# Substitutions in an antibody Fv against UPF0102 protein Greene101449_662

The target is UPF0102 protein Greene101449_662, from Candidatus Peregrinibacteria: MADHLITGRNGEDVAMRYLLTSGYGLLGRNVRIARDELDLIVYDPVDGVIVFVEVKSRTINDPDFTPLLNFTDDKRACVARAAQRWIADQEKEWGWRIDLVLVAEGKVIDHLKDVNN

The starting heavy and light chains, each numbered sequentially: VH: QVQLQQSGPGLVKPSQTLSLTCGISGDSITSSSASWNWLRQSPSRGLEWLGRTYYRSRWNNDYAVSMKSRITINPDTSRNQFSLQLNSVTPEDTAVYYCARSGSEGDEDRGGVFDVWGRGTLVTVSS VL: QSVLTQPPSASGTPGQRVTISCSGSSSKFENVLINWYQQVPGKPPKLLIYYDDYRLSGVSDRFSGSKSGTSASLAISGLQSEDEADYYCEAYDALKLSYVFGGGTKLTVL

The two are predicted to dock like this:
């Protein structure tokens, strides 16, 4: 057991560290496009795509909801619109997807890939 | 606890191949939270990343653009080690070469940073 | 050619606070995570600070990192003689799958 834990900032910091440890590379954090905000933008070098990551933090004892229930159709549309605008601003047209990362108690407890279907 | 042990010759003639090996103890070369890197350092160019190998579903290699025509990094899972081969060396390749782990330890997620380094191997390219 | 620029040298006296800067050429520097390494002569680099301001477990709290929209800084408070070393900032370019180091700053403790 480590003597000290690195202090975390918030759920987005936890998700970012998880993604970097998993082999993704960071491209952006809290990126604003018009009125929309993209929580994390990362590159998946294994799949060769840009991944827009929505981060959801919850308490240990939130029994009423699943991660997907909190990722509404309206939120999906906002994230997808912002993602498309971000992609359009790049030097080439990258493939991309939207992932959801759930954080509780300072740890990533779930990573749902390609949730923008 | 994770330690890296470098080995390989310190003198290489121009046009030959520089070959180094890095042994891993305290971690597995197939760790899903680590990548295995080669770097070098010289007075004229400072600290340079050369490339890496890592296992994510399959073996993956990434090489610095400046090196990609000459470099090969190979994992050896049976020996828990990885190698560097740099072809067609010139005196400009004279440097201290390091292997380094990038990855997490325990609950400290810190992928993408070089948290464990070998001791370094001075390689001189001279005729 | 480095995209991360550091002053070549810095100095201070024991007990003083010193800072070492690291700046990038990109207008999107705020999206770049900066890591800091210490290198004592004759030794390999040692990670101190990662992801701008996270201190590695076991590193003295005299070391801290910060980043603004234009540059990153490593601060060393209560300067001690053993802090005399070279310091490097580093960043990862995810789309090029490449790591970039600054040129390093030689810190002298007077």
């Amino acid at each position: 057991m480590a003597d000290h834990l690195i202090t975390g900032r918030n759920g987005e910091d936890v998700a970012m560290r998880y993604l970097l440890t998993s082999g993704y590379g960071l491209l952006g954090r809290n990126v604003r496009i018009a009125r929309d905000e993209l929580d994390l933008i990362v590159y998946d070098p294994v799949d060769g795509v840009i991944v827009f990551v929505e981060v959801k933090s919850r308490t240990i004892n939130d029994p009423d909801f699943t991660p997907l229930l909190n990722f509404t159709d309206d939120k999906r549309a906002c994230v997808a619109r912002a993602a498309q605008r971000w992609i359009a601003d790049q030097e080439k047209e990258w493939g991309w997807r939207i992932d959801l990362v759930l954080v509780a108690e300072g740890k990533v407890i779930d990573h749902l890939k390609d949730v923008n279907n | 606890q994770v330690q890296l042990q470098q080995s390989g010759p310190g003198l290489v003639k121009p046009s030959q191949t520089l070959s180094l090996t890095c042994g891993i103890s305290g971690d597995s070369i197939t760790s899903s939270s680590a990548s295995w890197n080669w770097l070098r350092q010289s007075p004229s160019r400072g600290l340079e990343w050369l490339g890496r190998t890592y296992y994510r579903s399959r073996w993956n290699n990434d090489y610095a653009v400046s090196m990609k025509s000459r470099i090969t990094i190979n994992p050896d899972t049976s020996r828990n080690q990885f190698s560097l081969q740099l072809n067609s060396v010139t005196p400009e390749d004279t440097a201290v070469y390091y292997c380094a782990r990038s990855g997490s330890e325990g609950d400290e997620d810190r992928g993408g940073v070089f948290d464990v380094w070998g001791r370094g191997t001075l390689v001189t390219v001279s005729s | 050619q480095s995209v991360l620029t550091q002053p070549p040298s810095a100095s201070g006296t024991p007990g003083q606070r010193v800072t070492i800067s690291c700046s990038g050429s990109s207008s999107k520097f705020e999206n770049v995570l900066i890591n800091w390494y210490q290198q004592v002569p004759g030794k390999p680099p040692k990670l101190l600070i990662y992801y701008d301001d996270y201190r590695l477990s076991g590193v003295s709290d005299r070391f801290s990192g910060s980043k603004s929209g234009t540059s990153a800084s490593l601060a060393i408070s209560g300067l001690q003689s053993e802090d005399e070393a070279d310091y490097y900032c580093e960043a990862y370019d995810a789309l090029k799958l490449s790591y970039v180091f600054g040129g390093g700053t030689k810190l002298t403790v007077l």

All structures and binding effects here are model predictions, so experiments might show something different.

## Heavy Asp107Val

Q: Heavy Asp107, in CDR-H3, has no steady target contact. What happens with valine there?

A: Predicted affinity decreases sharply, and the mutant has no reliable pose. Contacts don't explain this; perhaps the branched, hydrophobic valine changes the loop's shape.

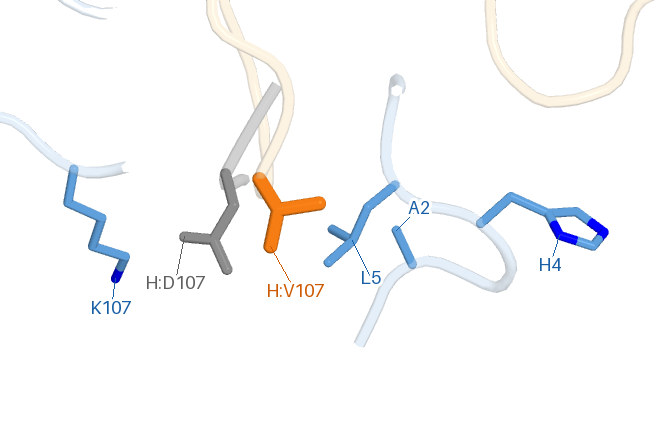
Heavy Asp107Val overlaid on the parent's pose, with the old side chain gray, the new one orange, and target Ala2, His4, Leu5 and Lys107 blue. Throughout, dashed lines are the polar contacts of just the one model drawn; the description keeps to bonds found in a majority of the models.

## Light Leu33Asp

Q: Light Leu33, in CDR-L1, rests against target Met16 and Leu26. How does aspartate compare?

A: The calculation strongly disfavors it and cannot place the antibody confidently. Burying a charge against two hydrophobic side chains is probably costly.

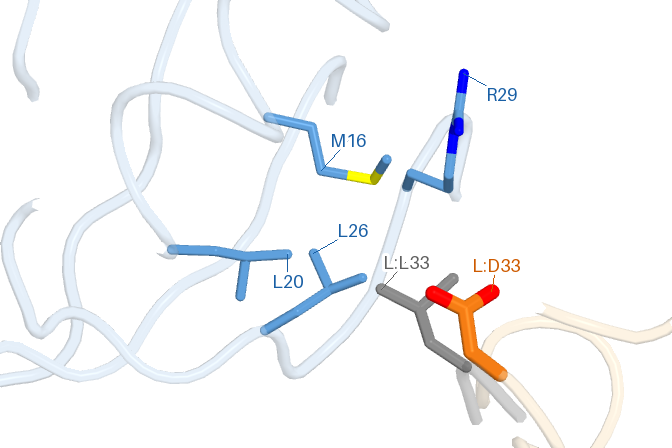
Light Leu33Asp with target Met16, Leu20, Leu26 and Arg29.

## Light Tyr50Trp

Q: Light Tyr50, a framework residue, only grazes target Arg17. What does tryptophan's larger ring do?

A: This mutant is inferior by the score. The ring does lie against Arg17, and light Asn31 gains a hydrogen bond to the target's Arg29 backbone, but heavy Asp109 loses contact with target Thr21. The extra bulk may disturb neighboring CDR-H3.

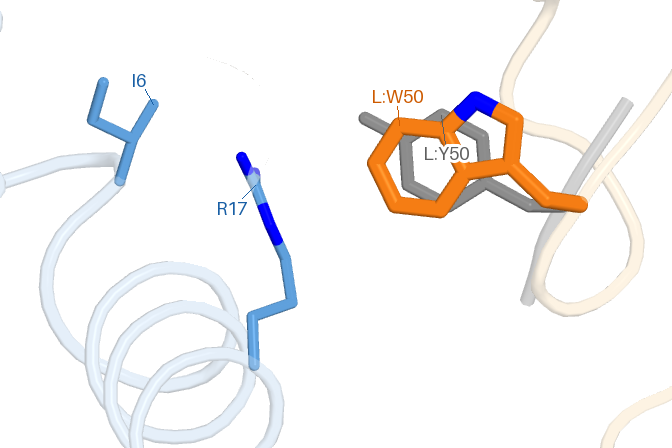
Light Tyr50Trp with target Ile6 and Arg17.

## Light Asn31Leu

Q: Light Asn31, in CDR-L1, lies against strand residues Leu27 and Gly28 of the target. How does the similarly sized leucine fare?

A: It is heavily disfavored by the calculation, with no dependable pose. Asparagine's amide can hydrogen-bond to this strand's backbone, an option leucine's side chain lacks, which may explain the loss.

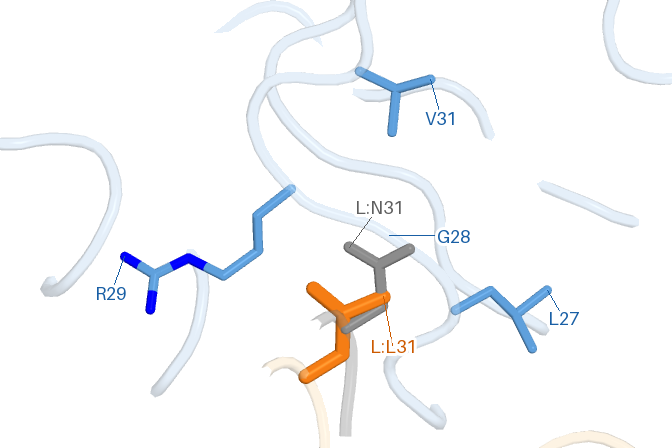
Light Asn31Leu with target Leu27, Gly28, Arg29 and Val31.

## Light Leu33Tyr

Q: What if tyrosine replaces light Leu33 against target Met16 and Leu26?

A: Predicted affinity decreases steeply, and the binding mode becomes uncertain. Together with the aspartate result, this suggests a snug hydrophobic site that accepts neither charge nor a large ring.

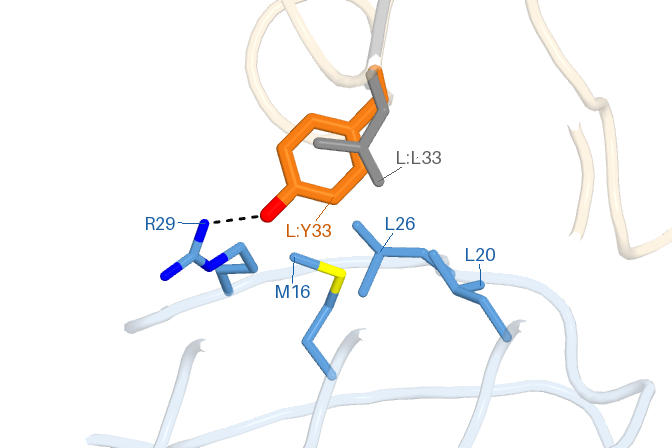
Light Leu33Tyr with target Met16, Leu20, Leu26 and Arg29.

## Light Leu95Met

Q: Light Leu95, in CDR-L3, touches target Leu27, Tyr43 and Trp94. What comes of substituting methionine?

A: By the score, the mutant is far inferior, and no convincing pose emerges. Both residues are hydrophobic, so methionine's flexible, unbranched shape may be the difficulty.

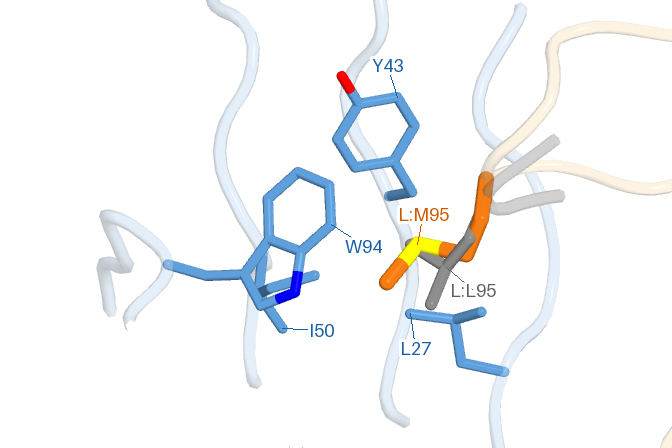
Light Leu95Met with target Leu27, Tyr43, Ile50 and Trp94.

## Light Ala94Tyr

Q: Light Ala94, in CDR-L3, sits against target Gly25 and Leu27. What is the effect of tyrosine?

A: The calculation strongly disfavors the substitution and leaves the pose unresolved. Alanine's methyl group allows a close approach to the strand, which a ring probably obstructs.

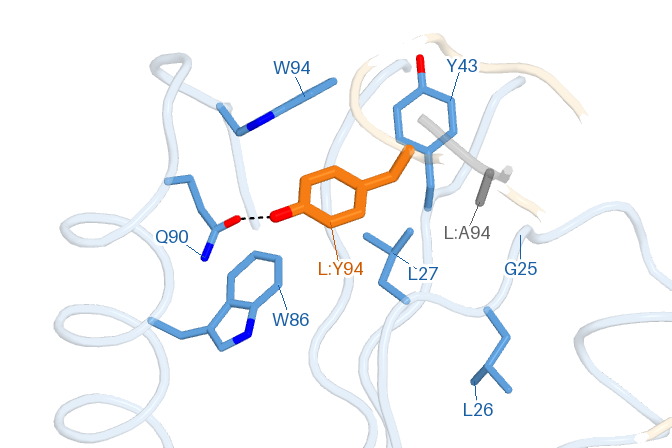
Light Ala94Tyr with target Gly25, Leu26, Leu27, Tyr43 and Trp94.

## Light Ala94Gln

Q: How does the slimmer glutamine do in place of light Ala94, beside target Gly25 and Leu27?

A: Predicted affinity decreases greatly, again without a trustworthy pose. Two chemically different, larger residues fare alike, pointing to limited space.

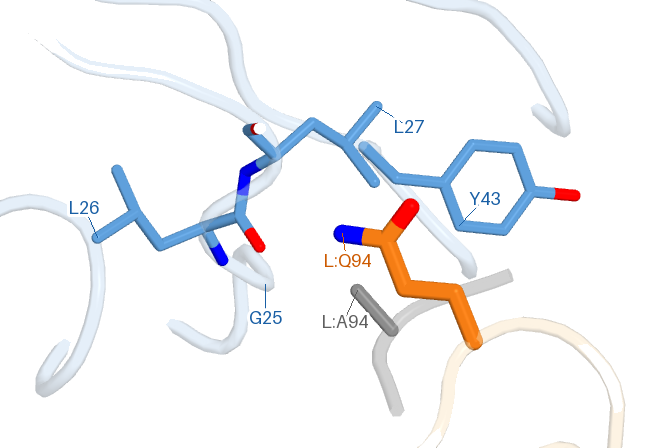
Light Ala94Gln overlaid on the parent's pose, with target Gly25, Leu26, Leu27 and Tyr43.

## Light Leu95Phe

Q: What does phenylalanine do at light Leu95's site among target Leu27, Tyr43 and Trp94?

A: Predicted affinity increases, and this mutant becomes the parent. The ring contacts Leu27 and Trp94, though not Tyr43. Heavy Arg52 gains a hydrogen bond to the target's Gly23 backbone, while heavy Ser104 loses one to target Thr21. A hydrophobic side chain stiffer than methionine may seat the loop better.

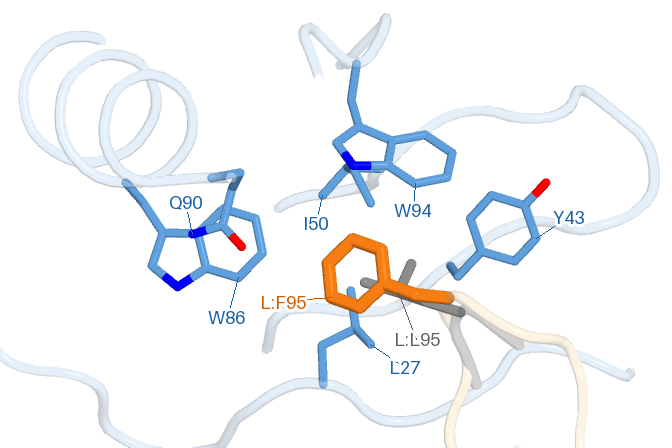
Light Leu95Phe with target Leu27, Tyr43, Ile50 and Trp94.

## Heavy Arg56Phe

Q: In the parent, heavy Arg56 of CDR-H2 hydrogen-bonds to the backbone of target Thr21. What happens with phenylalanine?

A: The result is much inferior by the score. Phenylalanine makes no lasting target contact, and it likely suffers from having no donor for the backbone carbonyl near this helix end.

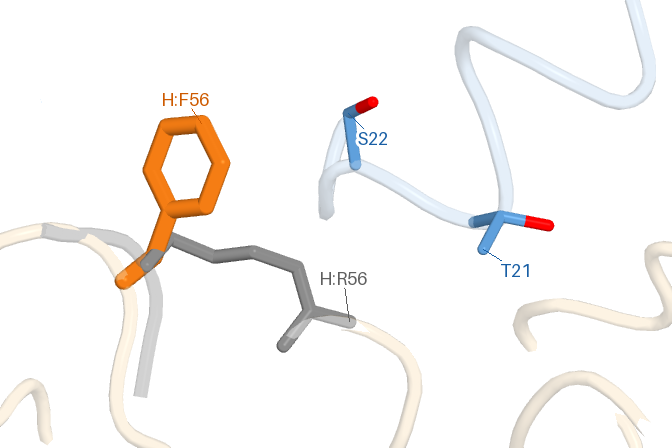
Heavy Arg56Phe with target Thr21 and Ser22.

## Light Phe95Ile

Q: Light Phe95 leans on target Leu27 and Trp94. How does isoleucine compare?

A: The calculation favors it, making this the new parent. Ile95 holds no steady target contact in this model, but light Leu97 now reaches target Trp94. A compact, branched residue may let CDR-L3 settle differently, though the contacts offer little explanation.

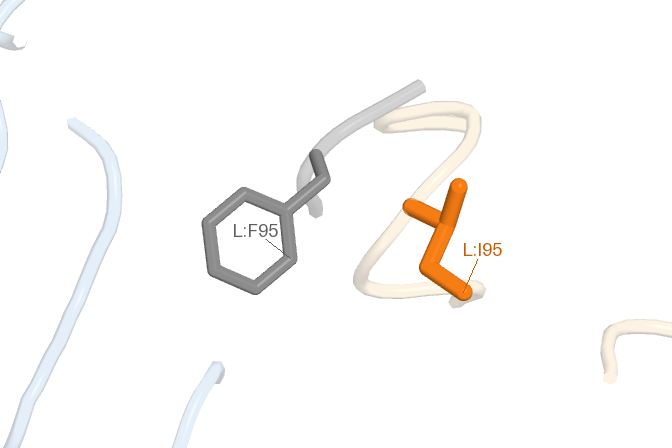
Light Phe95Ile, with the previous parent overlaid on the new pose and no target residue near enough to draw.

## Light Leu97Arg

Q: Light Leu97, in CDR-L3, nestles against target Tyr43 and Trp94. What does arginine do there?

A: A large decrease in predicted affinity follows, and the pose is in doubt. The long, charged side chain probably cannot reproduce leucine's compact fit against these rings.

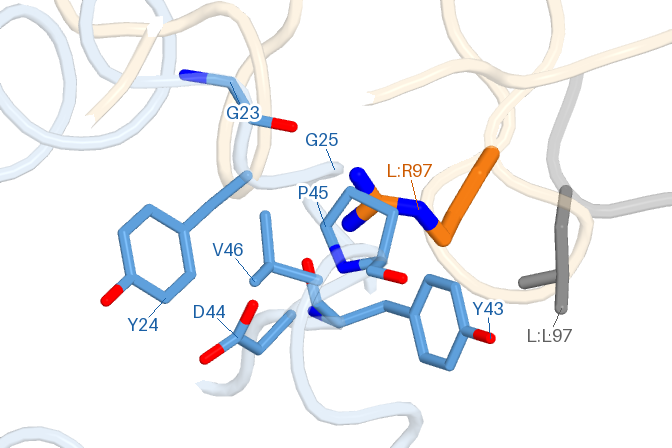
Light Leu97Arg overlaid on the parent's pose, with target Tyr43, Asp44, Pro45 and Val46.

## Heavy Ser104Gly

Q: Heavy Ser104, in CDR-H3, now only brushes target Thr21. What follows from changing it to glycine?

A: The mutant is strongly disfavored by the calculation. Glycine has no steady target contact, and heavy Glu108 loses a salt bridge with target Arg17, although light Asp52 gains one with target Arg29. Glycine's flexibility may loosen the loop.

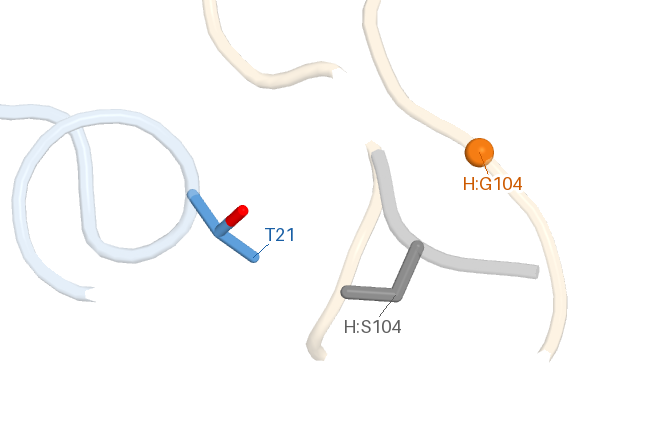
Heavy Ser104Gly with target Thr21.

## Heavy Gly112His

Q: Heavy Gly112, also in CDR-H3, makes only glancing contact with target Leu20. How does histidine fare?

A: It is superior by the score and joins the parent. The histidine packs against Leu20 and hydrogen-bonds to the target's Tyr24 backbone, plausibly filling a gap with a ring suited to both roles.

Elsewhere, heavy Arg110 gains a backbone hydrogen bond to target Thr21, and light Asn31 gains packing and a hydrogen bond with target Leu27. Heavy Arg52, Asn60 and Asp62 let go of target Gly23, Val46 and Pro45, respectively.

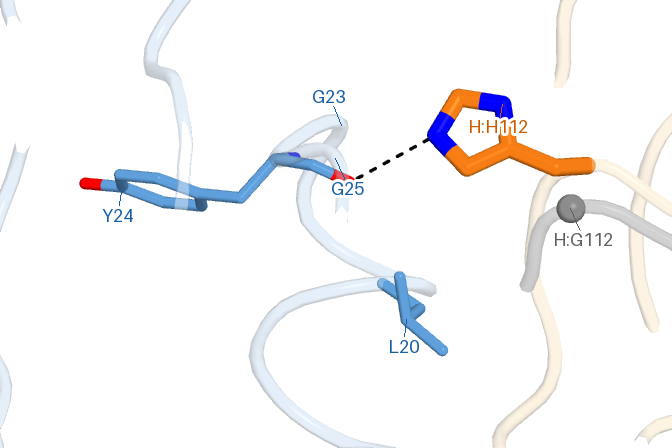
Heavy Gly112His with target Leu20, Gly23, Tyr24 and Gly25.

## Light Tyr51Phe

Q: Light Tyr51, in CDR-L2, lies across target Arg17 and Leu20. What happens when phenylalanine removes its hydroxyl?

A: Predicted affinity decreases sharply, and no pose is well supported. The hydroxyl appears to matter, but the parent's contacts don't reveal why.

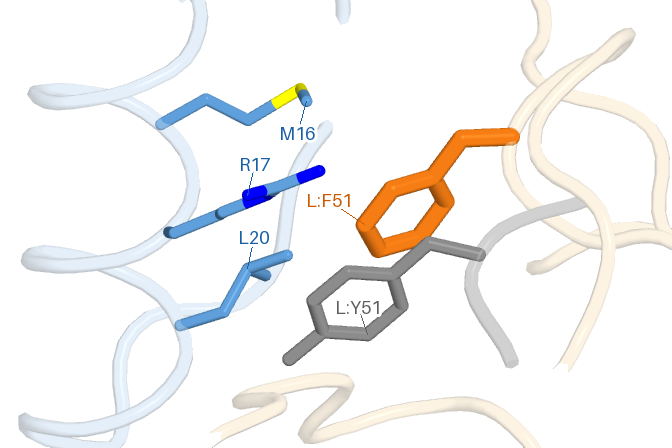
Light Tyr51Phe with target Met16, Arg17 and Leu20.

## The best design

The best design carries heavy Gly112His and light Leu95Ile, the latter reached through phenylalanine. It is far superior to the start by the score. Its interface is confidently modelled, with light Ile95 now touching target Leu27 and Trp94.

Its sequence: VH: QVQLQQSGPGLVKPSQTLSLTCGISGDSITSSSASWNWLRQSPSRGLEWLGRTYYRSRWNNDYAVSMKSRITINPDTSRNQFSLQLNSVTPEDTAVYYCARSGSEGDEDRGHVFDVWGRGTLVTVSS VL: QSVLTQPPSASGTPGQRVTISCSGSSSKFENVLINWYQQVPGKPPKLLIYYDDYRLSGVSDRFSGSKSGTSASLAISGLQSEDEADYYCEAYDAIKLSYVFGGGTKLTVL

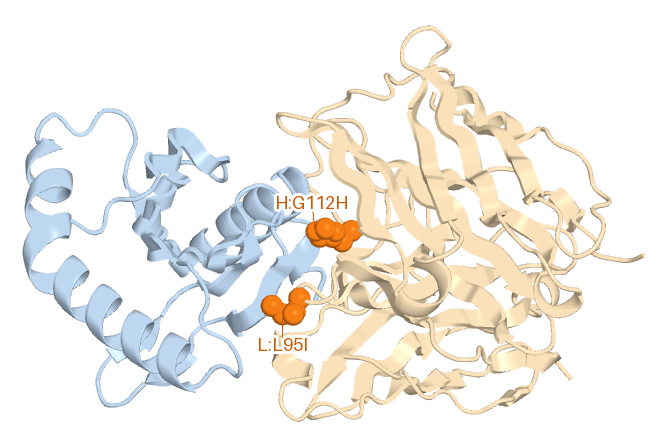
The whole final complex, with the target pale blue, the antibody pale orange and the changed side chains as orange spheres.

## What this target wants

The predictions favor covering the target's Asp13–Ser22 helix, its Gly25–Arg29 strand and the patch around Tyr43 and Trp94. On the helix, they favor tyrosine at light 51, leucine at light 33, and histidine at heavy 112, which also reaches the backbone just beyond. Along the strand, they prefer a hydrogen-bonding asparagine at light 31 and a small alanine at light 94. The hydrophobic patch suits leucine at light 97 and isoleucine at light 95, ahead of phenylalanine, leucine and especially methionine.

The calculations argue against charge at light 33 or 97, added bulk at light 33, 50 or 94, and stripping polar groups from heavy Arg56, Ser104 and Asp107 or light Asn31 and Tyr51, even where they hardly touch the target.